Student: How does a nanobody grip a site where greasy side chains lie among charged ones, across a helix and neighbouring strands? The target is the mammalian small ribosomal subunit protein bS6m.

Target sequence: MPRYELALILKAMQRPETAAALKRTIEALMDRGAIVRDLENLGEKALPYRMSAHNQQHNRGGYFLVDFYAPTTTVESVVEHLSRDIDVIRGNIVKHPLTQELKECEGIVPVPPEEKLYSTKKRRK

Starting nanobody, numbered sequentially along its chain: QLQLVESGGGLVQAGGSMRLSCAASRNIGRYEMGWHRQAPGKQRELVAKIDVFGIDYADSVKGRFTISRDNTKNTVYLQMNSLKVEDTAVYYCAAEDLTGEEEYWGQGTQVTVSS

Structure prediction before any mutation:
């Protein structure tokens, strides 16, 4: 299973509410076949700009990193789940590049297949 | 299933230091890890725990004991300084997942503090 990193920004909340939101995120991952390897709390920080989520503006957020293994098909489902969680400001998932091993026989790879960004933020074209 | 094995216990003089280790059979990064102790004839008590939100210590050990973990080695440590005779107990490593639905215990390691 590929290894991913979820960069999670939660609403600035008291510890019980923050723990509950993180619990929901971990359960969503595990329910979809993920194996959670590590959790890291980066702390509550001022956001680099005022972010909108769920019709609210936020100036601060709690930053977390979640290190996990999951089937490739799981990641988009998790991002969709996170986008509906009112306590989640942002959830960005990237494939962890250091977990990929190059085989001795592997030739030139025209396009790196694992460099996808999965995000709860909608994008305009 | 997660297996926990404590080590590092033994005999130490009062005022001395000791470091306990708890080796896990697999990755511990998603668990709340803790140390508990039980003296003969007494109830098991929390000594220290470490989770994603921080570290908590029992009042009786605050300032003397330090919990830490190394997720790359699947190991939790308890550094015990300024040991007292009342710290004599069997020390247990415990793991609980974030949801509280899984709980695992080691078999314990004896710490004896002589005066």
């Amino acid at each position: 299973m590929p290894r991913y990193e979820l960069a999670l920004i939660l609403k600035a909340m008291q510890r019980p509410e923050t723990a509950a939101a993180l619990k929901r995120t971990i359960e969503a991952l595990m329910d979809r076949g993920a194996i959670v390897r590590d959790l890291e709390n980066l702390g509550e920080k001022a956001l680099p700009y005022r972010m909108s989520a769920h019709n609210q503006q936020h100036n601060r957020g709690g930053y977390f990193l979640v290190d996990f293994y999951a089937p490739t098909t799981t990641v988009e489902s998790v991002v969709e789940h996170l986008s509906r969680d009112i306590d989640v400001i942002r959830g960005n998932i990237v494939k962890h590049p250091l977990t990929q091993e190059l085989k001795e026989c592997e030739g030139i790879v025209p396009v790196p297949p694992e460099e996808k960004l999965y995000s709860t933020k909608k994008r305009r074209k | 299933q997660l297996q926990l094995v404590e080590s590092g216990g033994g005999l130490v003089q009062a005022g001395g230091s000791m470091r306990l280790s708890c080796a896990a059979s697999r990755n511990i990064g998603r668990y709340e890890m803790g140390w508990h102790r039980q003296a003969p004839g007494k109830q098991r008590e929390l000594v220290a725990k470490i989770d994603v939100f921080g570290i908590d210590y029992a009042d009786s050990v605050k300032g003397r004991f330090t919990i830490s973990r190394d997720n790359t080695k699947n190991t939790v440590y308890l550094q015990m300084n300024s040991l007292k005779v009342e710290d004599t107990a069997v020390y247990y490593c415990a793991a609980e997942d974030l949801t509280g639905e899984e709980e695992y215990w080691g078999q314990g390691t004896q710490v004896t503090v002589s005066s």

Tutor: It has to cover nonpolar surface without stranding charges away from water. The structures here are computed, not measured, as is every judgement that a swap strengthens, weakens or maintains binding.

Student: Binder Thr99, in CDR3, rests against the target's Lys23 and Glu27. What does T99Y do?

Tutor: The mutant is predicted to bind worse than the start. No reliable pose emerges; perhaps the ring is too bulky beside the helix.

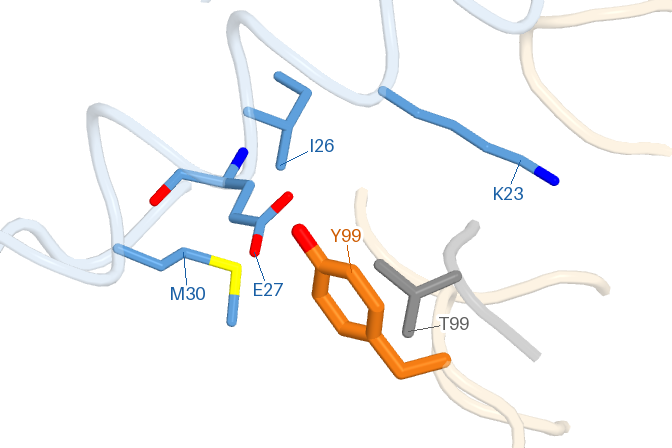
T99Y near target Lys23 and Glu27, with the old side chain gray, the new one orange and target residues blue. The close-ups each come from a single predicted structure, whose polar contacts are dashed; only those that persist from model to model count as bonds in the text.

Student: Next door, Leu98 grazes target Lys23, Ile26 and Leu39. What about L98I?

Tutor: Predicted binding is about the same, so the start remains the current lead. Ile98 meets target Leu22 and Ile26, and binder Asp51 pairs with target Arg15, but lost contacts with target Arg37 and Asp38 may offset that.

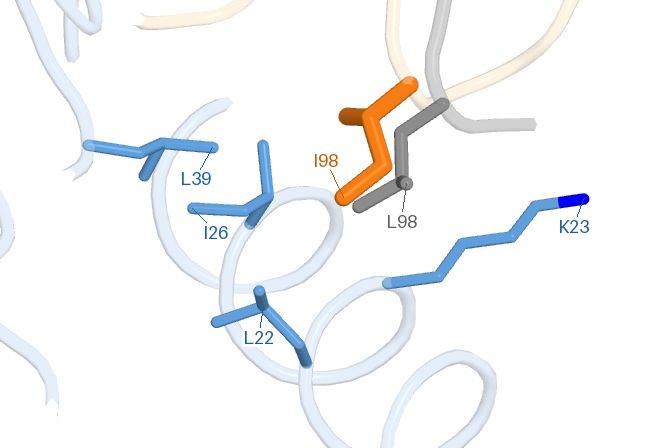
L98I with target Leu22, Lys23, Ile26 and Leu39.

Student: And L98R, at that same lightly touching position?

Tutor: It is predicted to bind worse, with no dependable pose. A positive charge probably sits poorly near target Lys23 and its nonpolar neighbours.

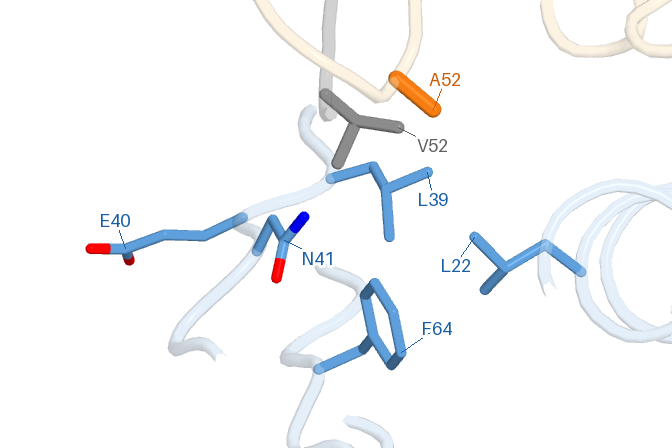
V52A with target Leu39, Glu40, Asn41 and Phe64.

Student: Before going on, that skips a swap that precedes L98R: V52A. Val52, in CDR2, touches target Leu39, Glu40, Asn41 and Phe64, and its backbone hydrogen-bonds to Asn41.

Tutor: That mutant too is predicted to bind worse than the start, and cannot be placed reliably. Alanine probably covers too little of this patch.

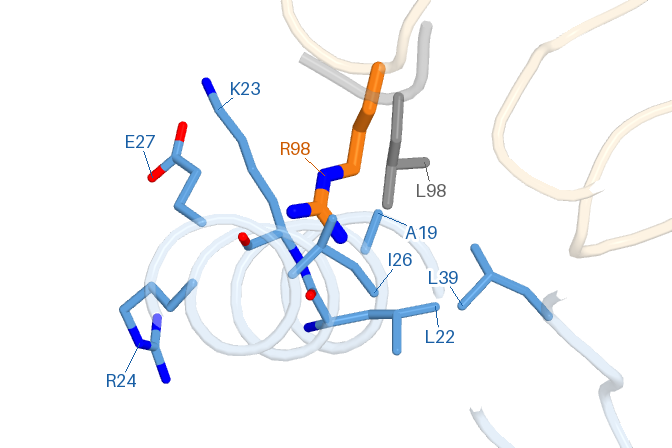
L98R laid onto the earlier design's pose, near target Lys23, Ile26 and Leu39.

Student: In CDR1, Arg30 lies against target Val36. How does R30M fare?

Tutor: It is predicted to bind far better and becomes the current lead. The pose shifts: binder Met30 meets target Ile26, while binder Asp97 and Glu101 form salt bridges, and Thr99 a hydrogen bond, with target Lys23. Some packing on target Arg37 and Glu27 goes. An uncharged, flexible chain likely suits the helix's greasy flank.

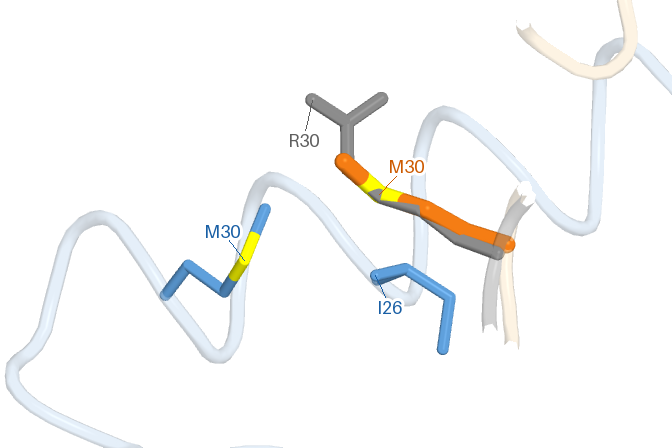
R30M near target Ile26 and Met30, with the old binder laid onto the new pose.

Student: Binder Gly29 now only brushes target Leu39. What happens with G29M?

Tutor: Better binding is predicted, and the swap is kept. Met29 spreads across target Val36, Asp38 and Leu39, plausibly covering strand surface that glycine left bare. Binder Met30 gains target Leu22 and binder Thr72 gains Arg37, although Val52 loses its packing on target Glu40 and Asn41.

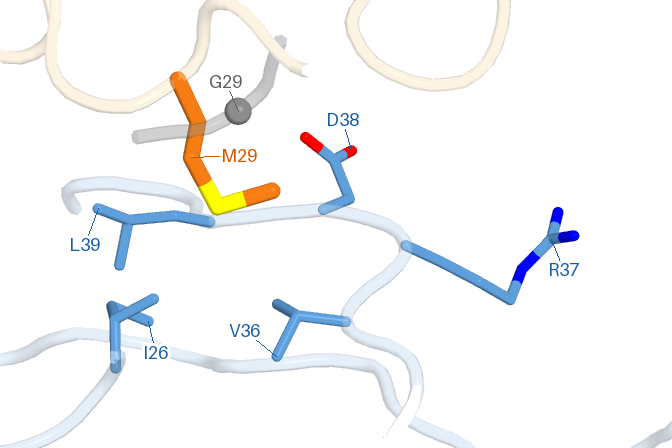
G29M with target Val36, Asp38 and Leu39.

Student: In this lead, Leu98 hardly reaches target Ala19. What of L98F?

Tutor: The mutant is predicted to bind worse. The ring does settle against Ala19, so the contacts leave the loss unexplained.

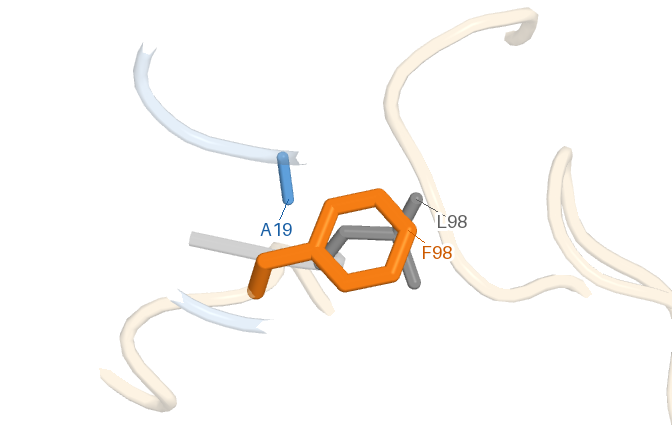
L98F with target Ala19.

Student: Take N27Q, M29P and T99V together. Binder Asn27 skims target Val36, Met29 covers its strand patch, and Thr99 touches target Ala19, Ala20 and Lys23, hydrogen-bonding to the lysine.

Tutor: Predicted binding hardly moves, and the lead stands. Gln27 reaches target Ile35, Pro29 keeps only Val36, and Val99 keeps the packing without the hydrogen bond. Binder Val52 regains packing on target Asn41. Gains and losses may cancel.

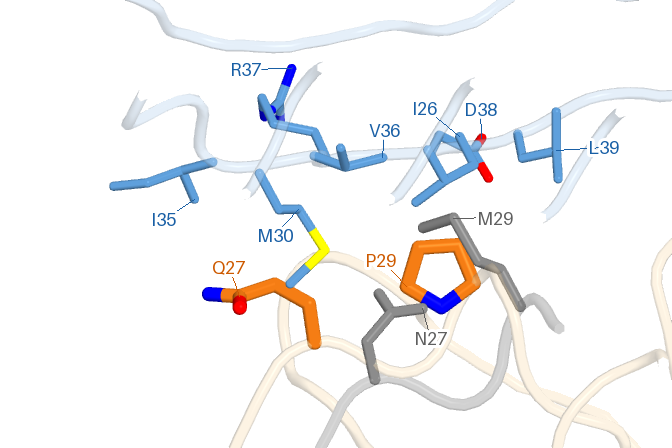
M29P and N27Q with target Ile35, Val36, Asp38 and Leu39.

Student: What if only Asn27, with its faint touch on target Val36, changes, as N27I?

Tutor: Binding is predicted to stay much the same, so it is not kept. Ile27 leans on the target's own Met30, a contact that seems to add little.

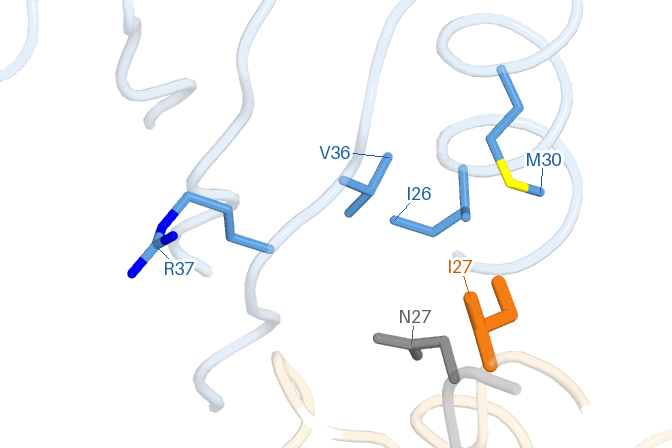
N27I with target Met30, Val36 and Arg37.

Student: Binder Phe53 lies on target Arg15, Thr18 and Ala19. How about F53K?

Tutor: That is predicted to bind far worse, without a trustworthy pose. It removes a broad ring and brings a positive charge toward Arg15, and either could hurt.

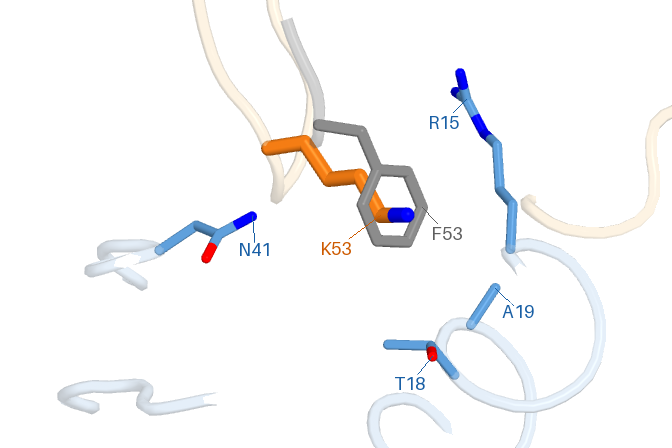
F53K with target Arg15, Thr18 and Ala19.

Student: And M29D, where the methionine spans target Val36, Asp38 and Leu39?

Tutor: Worse binding is predicted. Asp29 still touches Asp38 and Leu39 and hydrogen-bonds to the Leu39 backbone, and contacts appear elsewhere. But its negative charge sits close to that of target Asp38, and repulsion probably outweighs those gains.

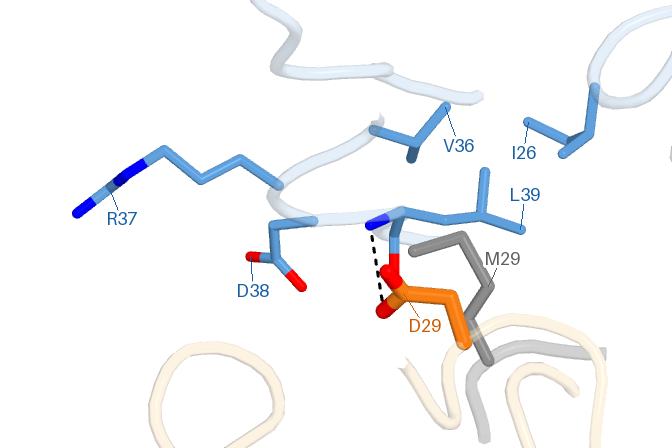
M29D with target Val36, Asp38 and Leu39.

Student: Consider V52I, F53W and G54E. Val52 touches target Leu39 and bonds through its backbone to Asn41, Phe53 covers target Arg15, Thr18 and Ala19, and Gly54 has no lasting partner.

Tutor: This mutant is predicted to bind better and becomes the current lead. Ile52 keeps the backbone bond, Trp53 lies on Arg15 and Thr18, and Glu54 forms a salt bridge with Arg15. A ring and a carboxylate plausibly complement that arginine, but no single swap can take the credit.

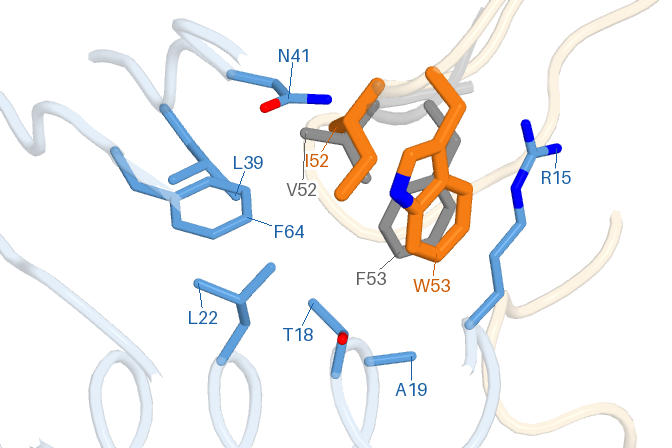
F53W and V52I with target Arg15, Thr18, Leu39 and Asn41.

Student: Binder Met30 now nestles against target Ala19, Leu22 and Lys23. What does M30E do?

Tutor: It is predicted to bind far worse, and no convincing pose is found. Even with Lys23 nearby, pulling a carboxylate out of water against alanine and leucine is likely costly.

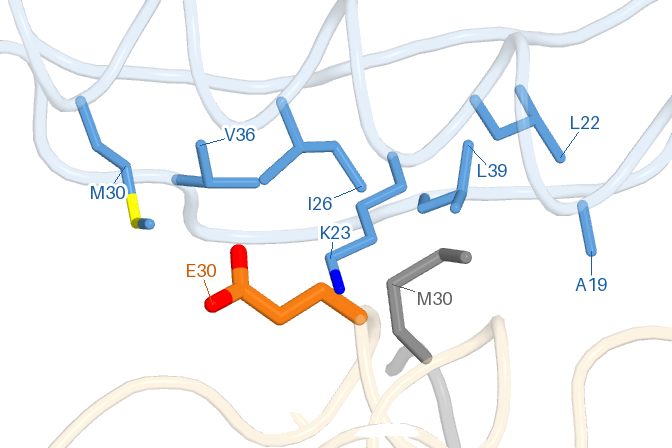
M30E with target Ala19, Leu22 and Lys23.

Student: What about M30N, E54G and L98I? They replace that same methionine, the partner of target Arg15, and the leucine grazing target Ala19.

Tutor: Far worse binding is predicted, again with no reliable placement. Losing both nonpolar packing and a salt bridge could explain it, though the effects cannot be separated.

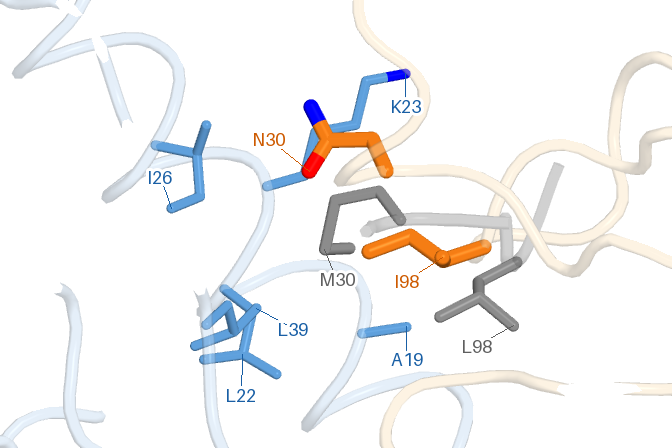
M30N and L98I with target Ala19, Leu22 and Lys23.

Student: And M30F, W53F and T99P? Binder Met30 holds its helix patch, Trp53 covers target Arg15 and Thr18, and Thr99 now just brushes target Lys23.

Tutor: The trio is predicted to bind far worse. Phe30 touches target Leu22, Lys23, Ile26 and Leu39, Phe53 and Ile52 add target Ala19, Pro99 makes no stable contact, and binder Asn71 loses packing on target Asp38. Those contacts don't readily explain so large a drop; the ring or the proline might strain the loops.

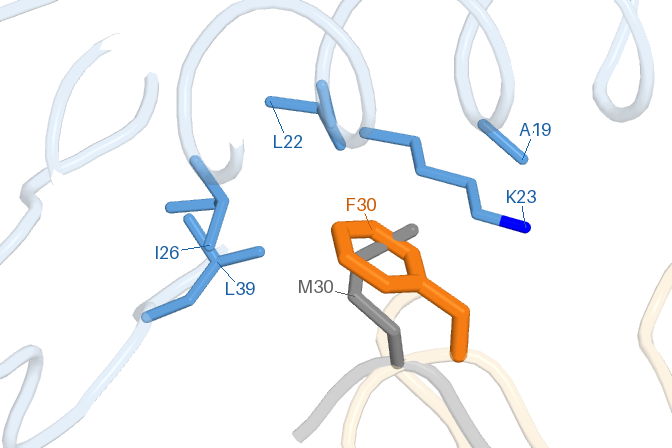
M30F with target Leu22, Lys23, Ile26 and Leu39.

Student: N27H, L98V and T99S replace residues that only skim the target: Asn27 at Val36 and Arg37, Leu98 at Ala19, Thr99 at Lys23. What follows?

Tutor: This mutant is predicted to bind far worse. His27 meets target Met30 and Val98 meets Ala19, while Ser99 has no steady partner. Binder Met29 loses target Leu39, and binder Asn71 its packing on Asp38, so the harm may be indirect.

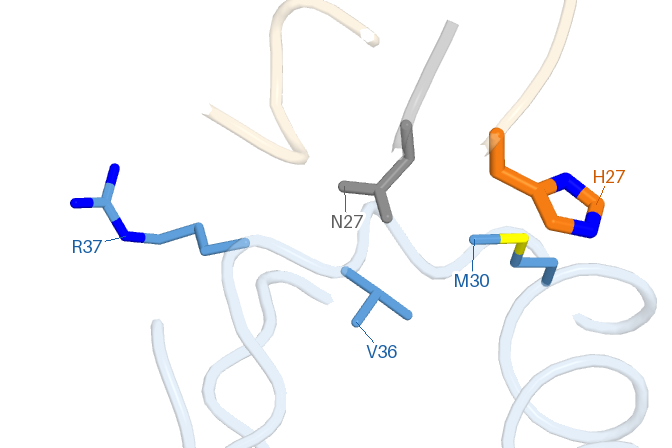
N27H with target Met30, Val36 and Arg37.

Student: How do I52Y, W53Y and D97T fare? Ile52 bonds to target Asn41, Trp53 lies on target Arg15 and Thr18, and Asp97 grazes target Lys23.

Tutor: Together they are predicted to bind far worse, with no credible pose. Tyrosine may be too large at position 52, but the other swaps could contribute.

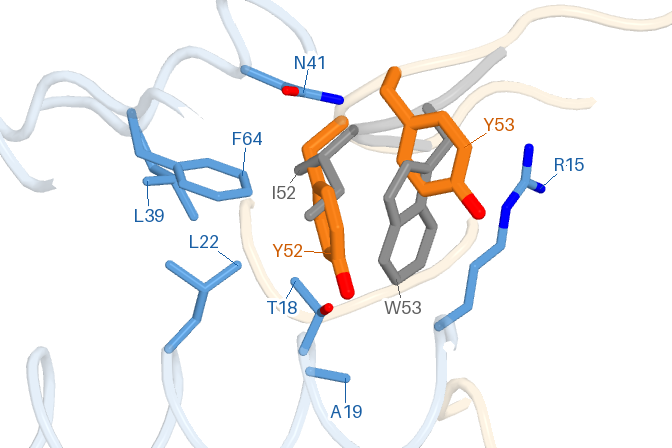
I52Y and W53Y laid onto the earlier design's pose, near target Arg15, Thr18 and Asn41.

Student: And N27E, I52H and W53S, changing those same CDR2 contacts and the light touch on target Val36 and Arg37?

Tutor: Here too the prediction is far worse binding, and the pose is uncertain. Polar replacements probably strip CDR2 of its packing surface, though none is tested alone.

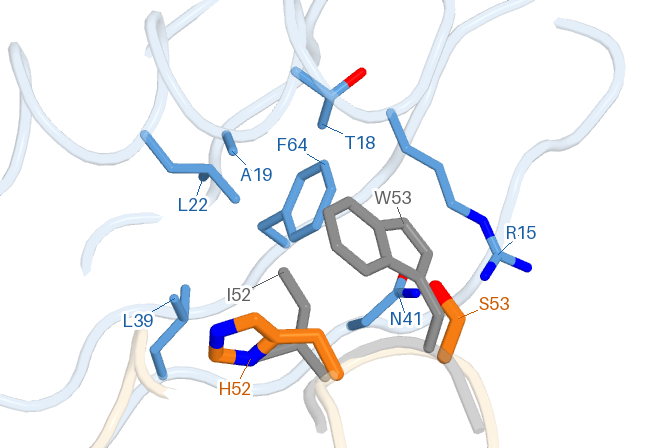
I52H and W53S laid onto the earlier design's pose, near target Arg15, Thr18 and Asn41.

Student: Which design comes out best overall?

Tutor: The one carrying G29M, R30M, V52I, F53W and G54E. It is predicted to bind far better than the start, with a confidently modelled interface.

Final sequence: QLQLVESGGGLVQAGGSMRLSCAASRNIMMYEMGWHRQAPGKQRELVAKIDIWEIDYADSVKGRFTISRDNTKNTVYLQMNSLKVEDTAVYYCAAEDLTGEEEYWGQGTQVTVSS

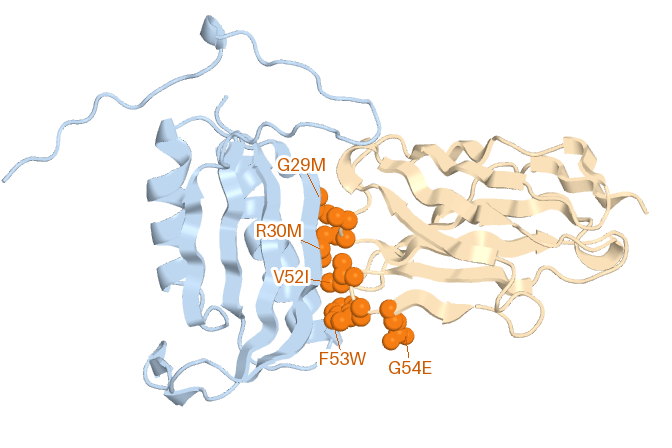
The final complex, with the target pale blue, the binder pale orange and side chains that differ from the start as orange spheres.

Student: So what does this target want from a binder?

Tutor: The predictions favor flexible nonpolar chains at binder positions 29 and 30, the first over target Val36, Asp38 and Leu39, the second against Ala19, Leu22 and Lys23. In CDR2 they favor a branched aliphatic residue at 52, its backbone bonded to target Asn41, with an aromatic at 53 and an acid at 54 addressing target Arg15. Framework Asn71 and Thr72 add contacts with target Asp38 and Arg37. They disfavor charge at binder position 30, acid at 29, alanine at 52, lysine at 53, and bulky replacements at 98 or 99.